Mutating a minibinder against an Intrasporangiaceae DUF6318 domain-containing protein

Target sequence: MPPTTASPTTNEDPVLAKIPKEARPETPEGAKAFANFYMKQVNQAFTEAEPSVLEGLASADCKMCKAFHEGAKDLEQRGIHHKGQSIEPTSVSVQQYDDAVRTVLVWTTQHSVPVVDEKGQKVDQTKSGKGIFLATLTFDKRWQIQRLQVAK

Starting binder: QELAAALIMSPSTLIRFLRNNYGDEAEEFWEKLGMTEEEVARRFGEMSSEEQEAFIDEFEAFLEENR

In silico complex, binder last:
Amino acid sequence: MPPTTASPTTNEDPVLAKIPKEARPETPEGAKAFANFYMKQVNQAFTEAEPSVLEGLASADCKMCKAFHEGAKDLEQRGIHHKGQSIEPTSVSVQQYDDAVRTVLVWTTQHSVPVVDEKGQKVDQTKSGKGIFLATLTFDKRWQIQRLQVAK
Amino acid sequence: QELAAALIMSPSTLIRFLRNNYGDEAEEFWEKLGMTEEEVARRFGEMSSEEQEAFIDEFEAFLEENR
Repeated sequence: MPPTTASPTTNEDPVLAKIPKEARPETPEGAKAFANFYMKQVNQAFTEAEPSVLEGLASADCKMCKAFHEGAKDLEQRGIHHKGQSIEPTSVSVQQYDDAVRTVLVWTTQHSVPVVDEKGQKVDQTKSGKGIFLATLTFDKRWQIQRLQVAK
Repeated sequence: QELAAALIMSPSTLIRFLRNNYGDEAEEFWEKLGMTEEEVARRFGEMSSEEQEAFIDEFEAFLEENR
């Protein structure tokens, strides 16, 4: 049992338990931490071939979040995974933060890594590059990704 | 714009994502290119990042034309 300082009425919320403490507050700092965390979870979903690490972190309306979940599920079904970190969030900045709109920019480095099967045989390779994602966030008891776009 | 975020996935994962989500429309696009899905995935993986973006733009334009 973790320390009893967790939220008393919903400390068994499995999605909230996934979210690091710094990414829980409804603040600009919490929004930044959550967006960073989400991109790390995308990387983990691909490295582990484990779509479940993404579940509950995004709205059903987030088309690209659905794509990442389905991509991880595809990796899992094919018995393959990314061998190494392909997605590295490097910097996060609030673009807009008010009662109606919460958007965060996430600078991301993409590393080229092999995609391998359980025998270690390479079946694909990711691309290297740099990019910026624009994450639109909502807060209802916890943060969620509402929309994810390439900003540049 | 939204499909461009999918480019962080591996080439084969992205092409399979398109097939799984667009079904017959994706298959029609492969046929327009004169390629099997396997050939599309292989060629897509050989593309530069800029070529991959253009491919996704062409696919989106194809979807819009077929509406």

Every structure and outcome here comes from computation, not from measured binding.

1. Problem: Binder loop residue Ser10 hydrogen-bonds to target Asp124, and Gln52 rests against target Lys127. What do Ser10Gln and Gln52Glu do? Solution: The mutant scores far below the starting binder, which remains the template, the best design so far. No reliable pose emerges; glutamine may be too long for the serine's place.

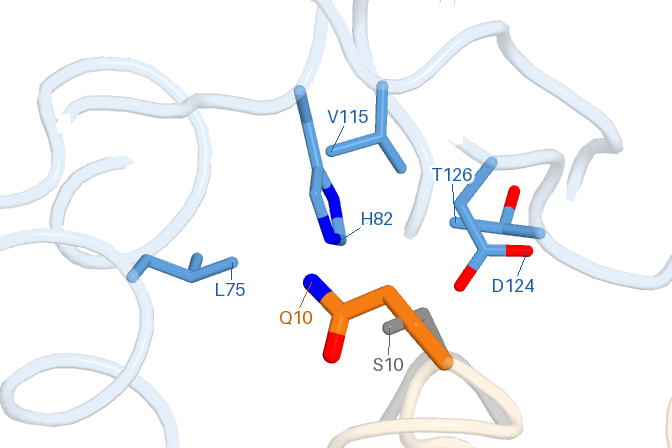
Ser10Gln near target Asp124 and Thr126, with the old side chain gray, the new orange and target residues blue. Here and below, any dashes link polar atoms that lie close in one sampled model; only those that persist from model to model count as bonds in the text.

2. Problem: In binder helix 1, Ala5 touches target Met64 and Phe133; in helix 2, Arg16 forms a salt bridge with target Asp74. How do Ala5Trp and Arg16Tyr fare? Solution: They underperform in silico, leaving the pose uncertain. Tryptophan may crowd its neighbours, and tyrosine lacks arginine's charge.

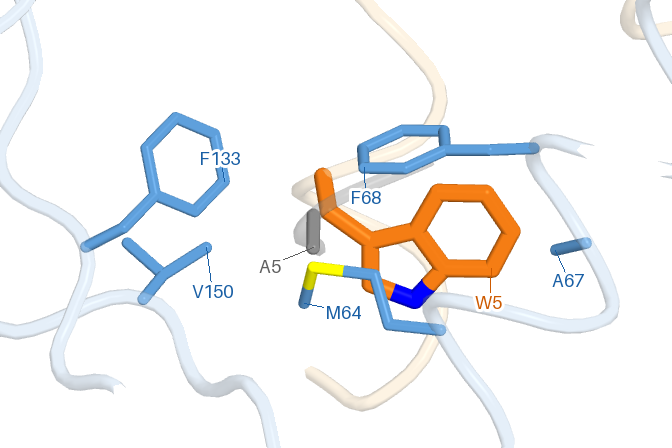
Ala5Trp near target Met64 and Phe133.

3. Problem: Binder Ile8, in helix 1, nestles among target Phe68, Ile87, Gln110 and Phe133, while Pro11 grazes target Asp124. What about Ile8Ala with Pro11Ala? Solution: The pair is predicted to be damaging. Ala8 makes a backbone hydrogen bond to target Ser86 but packs only against Ile87, probably underfilling a largely hydrophobic pocket.

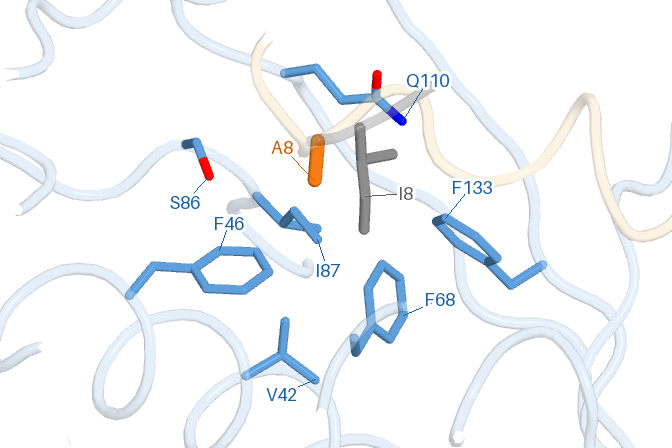
Ile8Ala among target Phe68, Ile87 and Phe133.

4. Problem: Binder Phe17, in helix 2, lies against target Ala67 and Glu70; Ala4 and Glu46 skim target Val150 and Lys127, respectively. What follows Ala4Trp, Phe17Ala and Glu46Leu? Solution: This mutant scores below the template. Ala17 loses target Ala67, and neither Trp4 nor Leu46 adds packing, so the missing ring may go uncompensated.

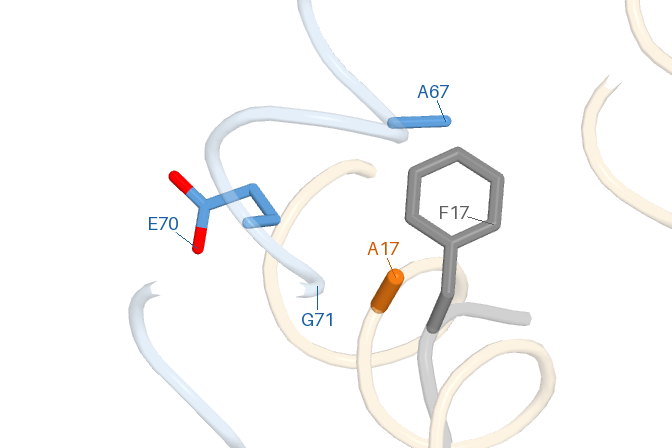
Phe17Ala beside target Ala67 and Glu70.

5. Problem: Binder Ser12, in helix 2, hydrogen-bonds to target Arg78 and Asp124, Arg16 pairs with target Asp74, and Leu3 brushes target Met64. How do Leu3His, Ser12Ala and Arg16Asn compare? Solution: They score far below the template, with no dependable pose. Removing both hydroxyl and charge plausibly dismantles a polar network.

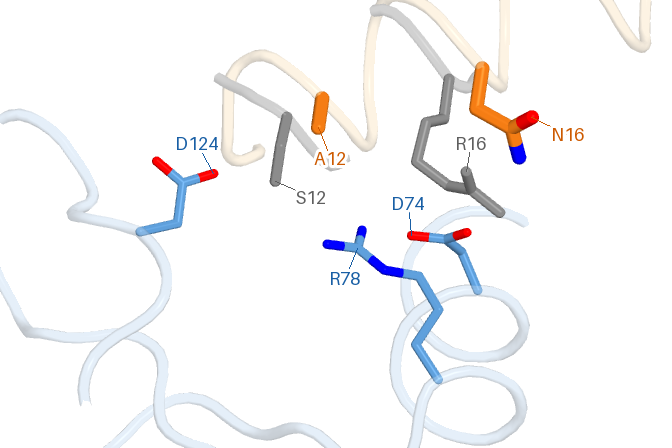
Arg16Asn and Ser12Ala near target Asp74, Arg78 and Asp124.

6. Problem: Binder Glu2 forms a salt bridge with target Arg147, Gly45's backbone bonds to target Lys127, and Ser49 grazes that lysine. What do Glu2Ala, Gly45Asp and Ser49His bring? Solution: The combination underperforms in silico. Its placement is uncertain, but losing the charge pair or glycine's flexibility could matter.

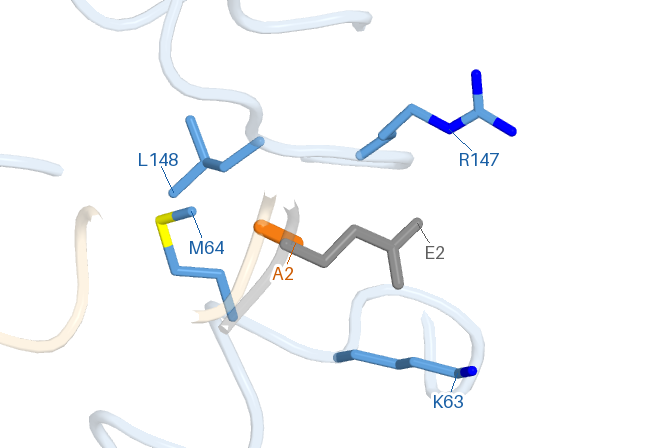
Glu2Ala near target Met64 and Arg147.

7. Problem: Binder Ile8 occupies the pocket by target Phe68, and Phe17 covers target Ala67. What happens with Ile8Glu and Phe17Leu? Solution: The mutant scores below the template and lacks a trustworthy pose. Burying a carboxylate among hydrophobic side chains is probably costly.

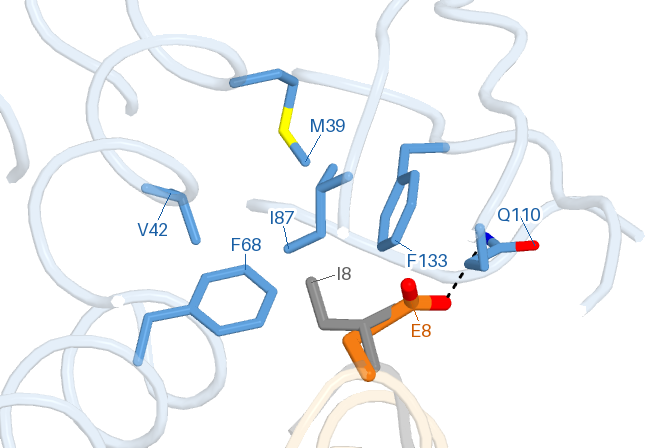
Ile8Glu among target Phe68, Ile87 and Phe133.

8. Problem: Binder Glu2 pairs with target Arg147, Ala5 meets target Met64 and Phe133, and Ala6 skims target Met64 and Phe68. What of Glu2Lys, Ala5Arg and Ala6Asp? Solution: They are predicted to be severely damaging. No pose is convincing; lysine may repel target Arg147, while the other charges would face a nonpolar surface.

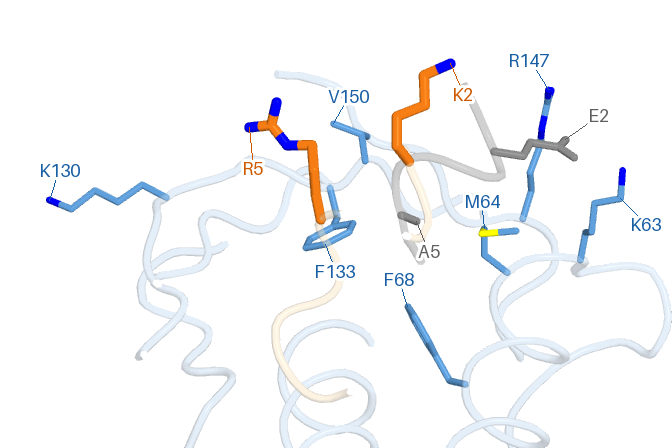
Ala5Arg and Glu2Lys, overlaid on the template's pose, near target Met64, Phe133 and Arg147.

9. Problem: Binder Arg16 pairs with target Asp74, while Met47's backbone and Gln52 contact target Lys127. How do Arg16Ser, Met47Ser and Gln52Asn perform? Solution: They score below the template. Ser16 hydrogen-bonds to target Asp74, Ser47 keeps the backbone bond, and Asn52 hardly reaches the lysine. Shorter side chains seem poor substitutes for the salt bridge and packing.

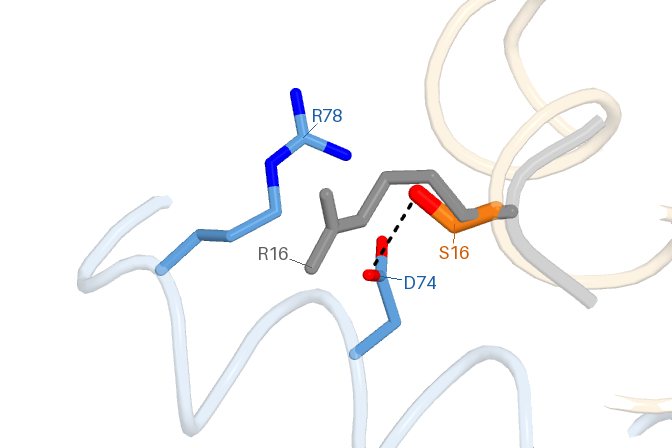
Arg16Ser beside target Asp74 and Arg78.

10. Problem: Binder loop residue Met9 leans on target Phe46, and Arg16 on target Asp74 and Arg78. What comes of Met9Val and Arg16Pro? Solution: The mutant greatly underperforms in silico, without a reliable pose. Proline removes the charge and may distort helix 2, while valine has less reach than methionine.

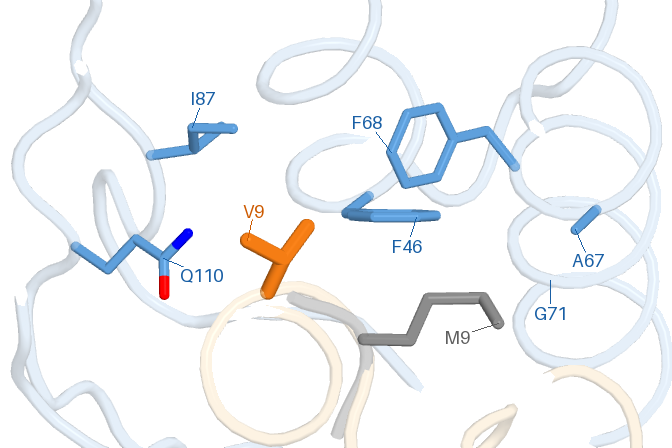
Met9Val near target Phe46 and Phe68.

11. Problem: Binder Ile8 sits by target Phe68 and Ile87, Arg16 by target Asp74, and Phe17 by target Ala67. What do Ile8Gly, Arg16Gln and Phe17Tyr do? Solution: Heavy damage is predicted. The pose is unresolved, though an emptied pocket and a missing salt bridge are plausible causes.

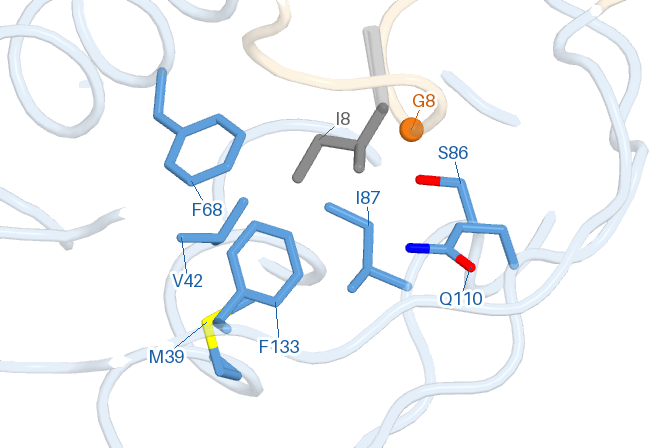
Ile8Gly among target Phe68, Ile87 and Phe133.

12. Problem: Binder Ala5 presses on target Met64 and Phe133, whereas Ala41, in helix 4, has no lasting target contact. How do Ala5Gly and Ala41Val fare? Solution: This mutant scores above the template and replaces it. Gly5 only brushes target Met64, Phe68, Phe133 and Val150, and Val41 gains no partner. The contacts do not explain the improvement, though glycine might ease crowding.

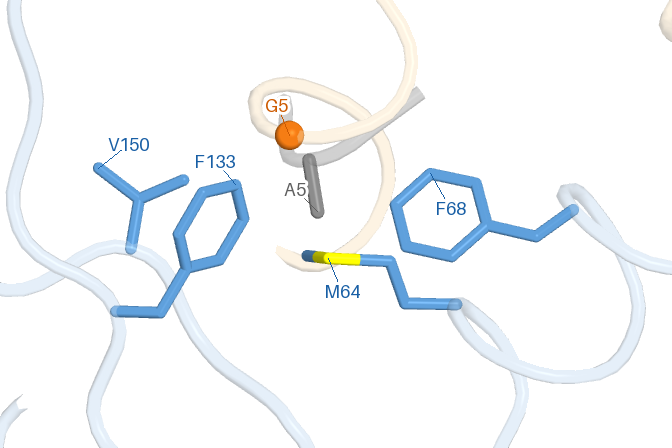
Ala5Gly near target Met64, Phe68 and Phe133.

13. Problem: Binder Ser10 and Ser12 hydrogen-bond to target Asp124, and Ser49 skims target Lys127 and Ser128. What follows Ser10Gln, Ser12Asp and Ser49His? Solution: The mutant scores far below the template. Gln10 retains a bond to target Asp124, but Asp12 loses its own while pairing with target Arg78. Contacts with target Lys127 also disappear, suggesting a shifted fit.

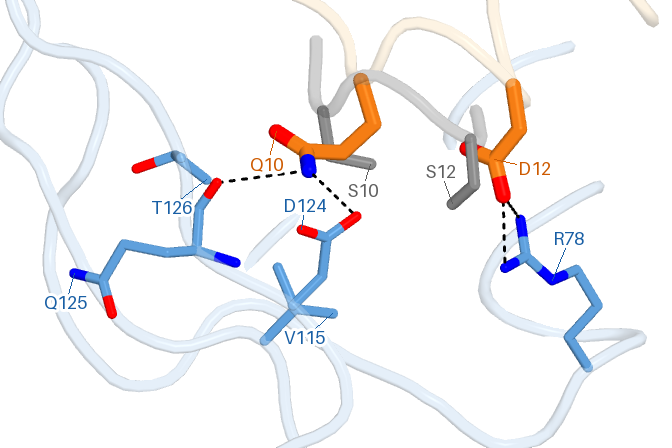
Ser10Gln and Ser12Asp near target Arg78, Asp124 and Thr126.

14. Problem: Binder Met9 touches target Phe46 and Ala67, while Pro11 and Ser12 engage target Asp124. What about Met9Arg, Pro11Ser and Ser12Asn? Solution: They underperform sharply in silico and yield no credible pose. Arginine may suit the nonpolar patch poorly, and the other mutations may unsettle the start of helix 2.

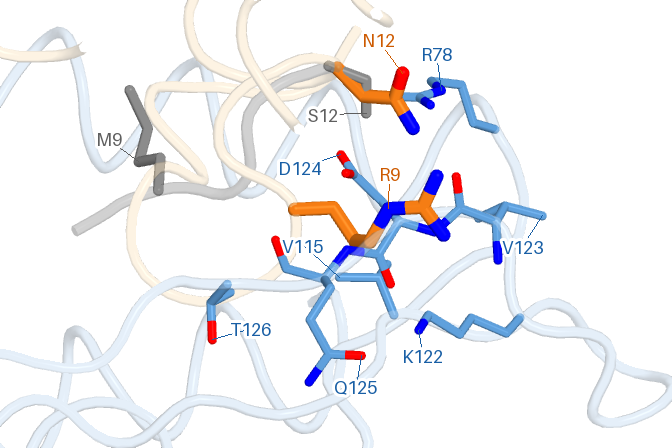
Met9Arg and Ser12Asn, overlaid on the template's pose, with target Arg78 and Asp124.

15. Problem: Binder Ser12 links target Arg78 and Asp124, and Ser49, in helix 5, grazes target Ser128. How do Ser12Asp and Ser49Gln compare? Solution: They are predicted to be damaging. Gln49 remains peripheral. Asp12 forms a salt bridge with target Arg78 but lies near target Asp124, where repulsion may outweigh that gain.

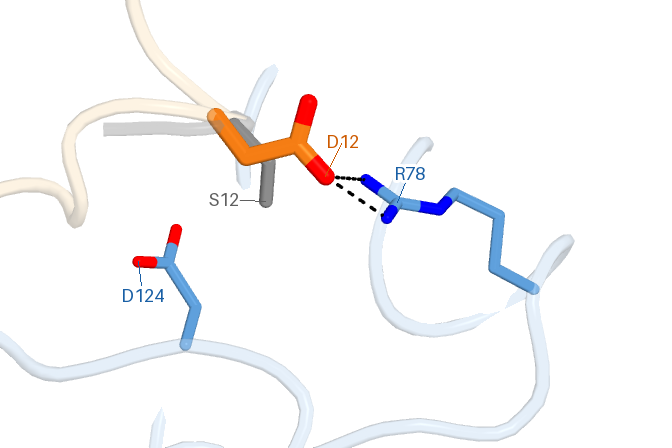
Ser12Asp beside target Arg78 and Asp124.

16. Problem: Binder Gly5 skims target Met64 and Phe133, Pro11 rests on target Asp124, and Phe17 on target Ala67 and Glu70. What do Gly5Ala, Pro11Ser and Phe17Val bring? Solution: They score far below the template. Ala5 regains its packing, Val17 keeps both partners, and Ser11 scarcely reaches target Asp124. These modest changes leave the large drop unexplained, though proline's rigidity may matter.

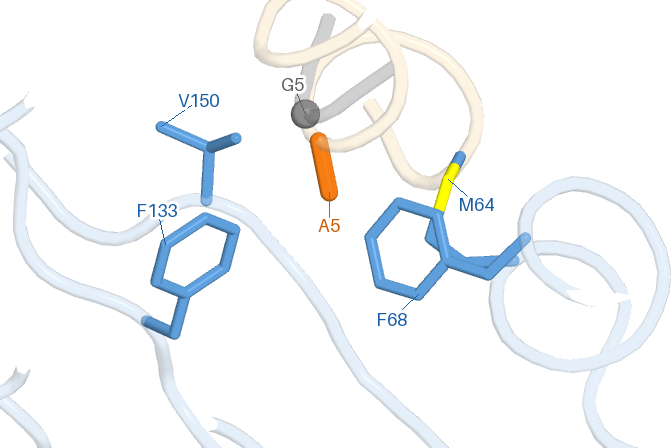
Gly5Ala near target Met64 and Phe133.

17. Problem: Binder Glu2 now touches target Lys63, while Ala4 and Ala6 graze target Val150 and Phe68, respectively. What happens with Glu2Asp, Ala4Lys and Ala6Leu? Solution: The mutant greatly outperforms in silico and becomes the template. Asp2 contacts target Met64 and hydrogen-bonds to target Val150's backbone, Leu6 packs against target Ala67 and Phe68, and Lys4 stays peripheral. New hydrogen bonds join binder Leu7 to target Gln110 and binder Ser49 to target Ser128. Fuller hydrophobic packing and these bonds may both contribute.

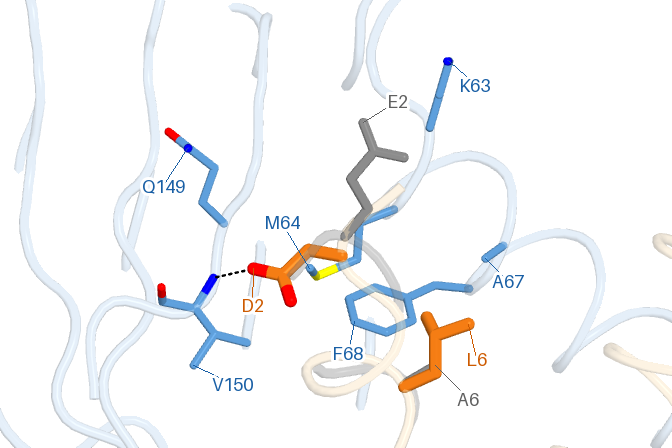
Glu2Asp and Ala6Leu near target Met64, Ala67, Phe68 and Val150.

18. Problem: Binder Leu6 covers target Ala67 and Phe68, and Ser12 bonds to target Arg78 and Asp124. How do Leu6Ala and Ser12Thr perform? Solution: They are predicted to be strongly damaging. Ala6 merely brushes target Phe68, and Thr12 keeps target Asp124 but loses Arg78. The bonds from binder Leu7, Asn21 and Ser49 vanish too. Reduced packing, threonine's extra methyl or both could be responsible.

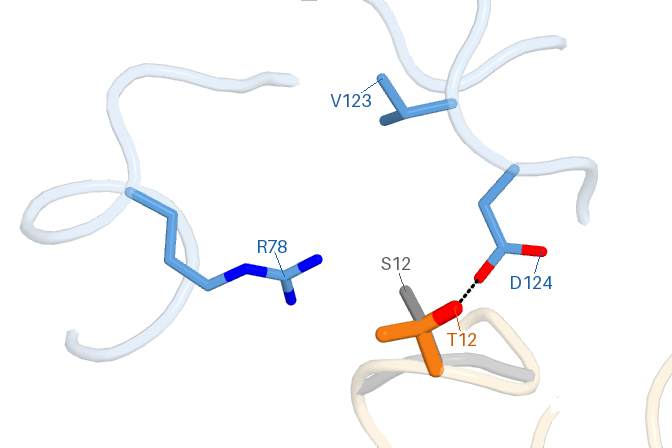
Ser12Thr beside target Arg78 and Asp124.

The best design is mutant 17, which carries Glu2Asp, Ala4Lys, Ala5Gly, Ala6Leu and Ala41Val and scores far above the start, with a confidently predicted interface.

Final binder: QDLKGLLIMSPSTLIRFLRNNYGDEAEEFWEKLGMTEEEVVRRFGEMSSEEQEAFIDEFEAFLEENR

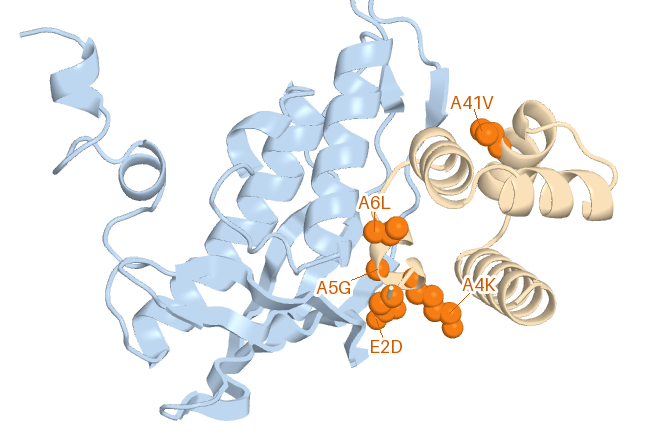
The final complex, with the target pale blue, the binder pale orange and side chains that differ from the start as orange spheres.

Because every mutant combines mutations, preferences at single positions are inferences. The predictions favor hydrophobic side chains at binder Leu6, Ile8 and Met9 against the target surface around Phe46, Phe68 and Phe133, with Phe17 over target Ala67. Nearby, they favor a tiny residue at binder position 5 and a short acidic one at position 2.

On the polar side, they favor small hydroxyls at binder Ser10 and Ser12, flanking Pro11, to meet target Asp124 and Arg78, and a long, positive Arg16 for target Asp74. Binder Met47, Ser49 and Gln52 add contacts at target Lys127 and Ser128. The predictions disfavor charges in the hydrophobic patch, trimming binder Leu6, Ile8 or Phe17, enlarging Ser10 or Ser12, and neutralizing Arg16.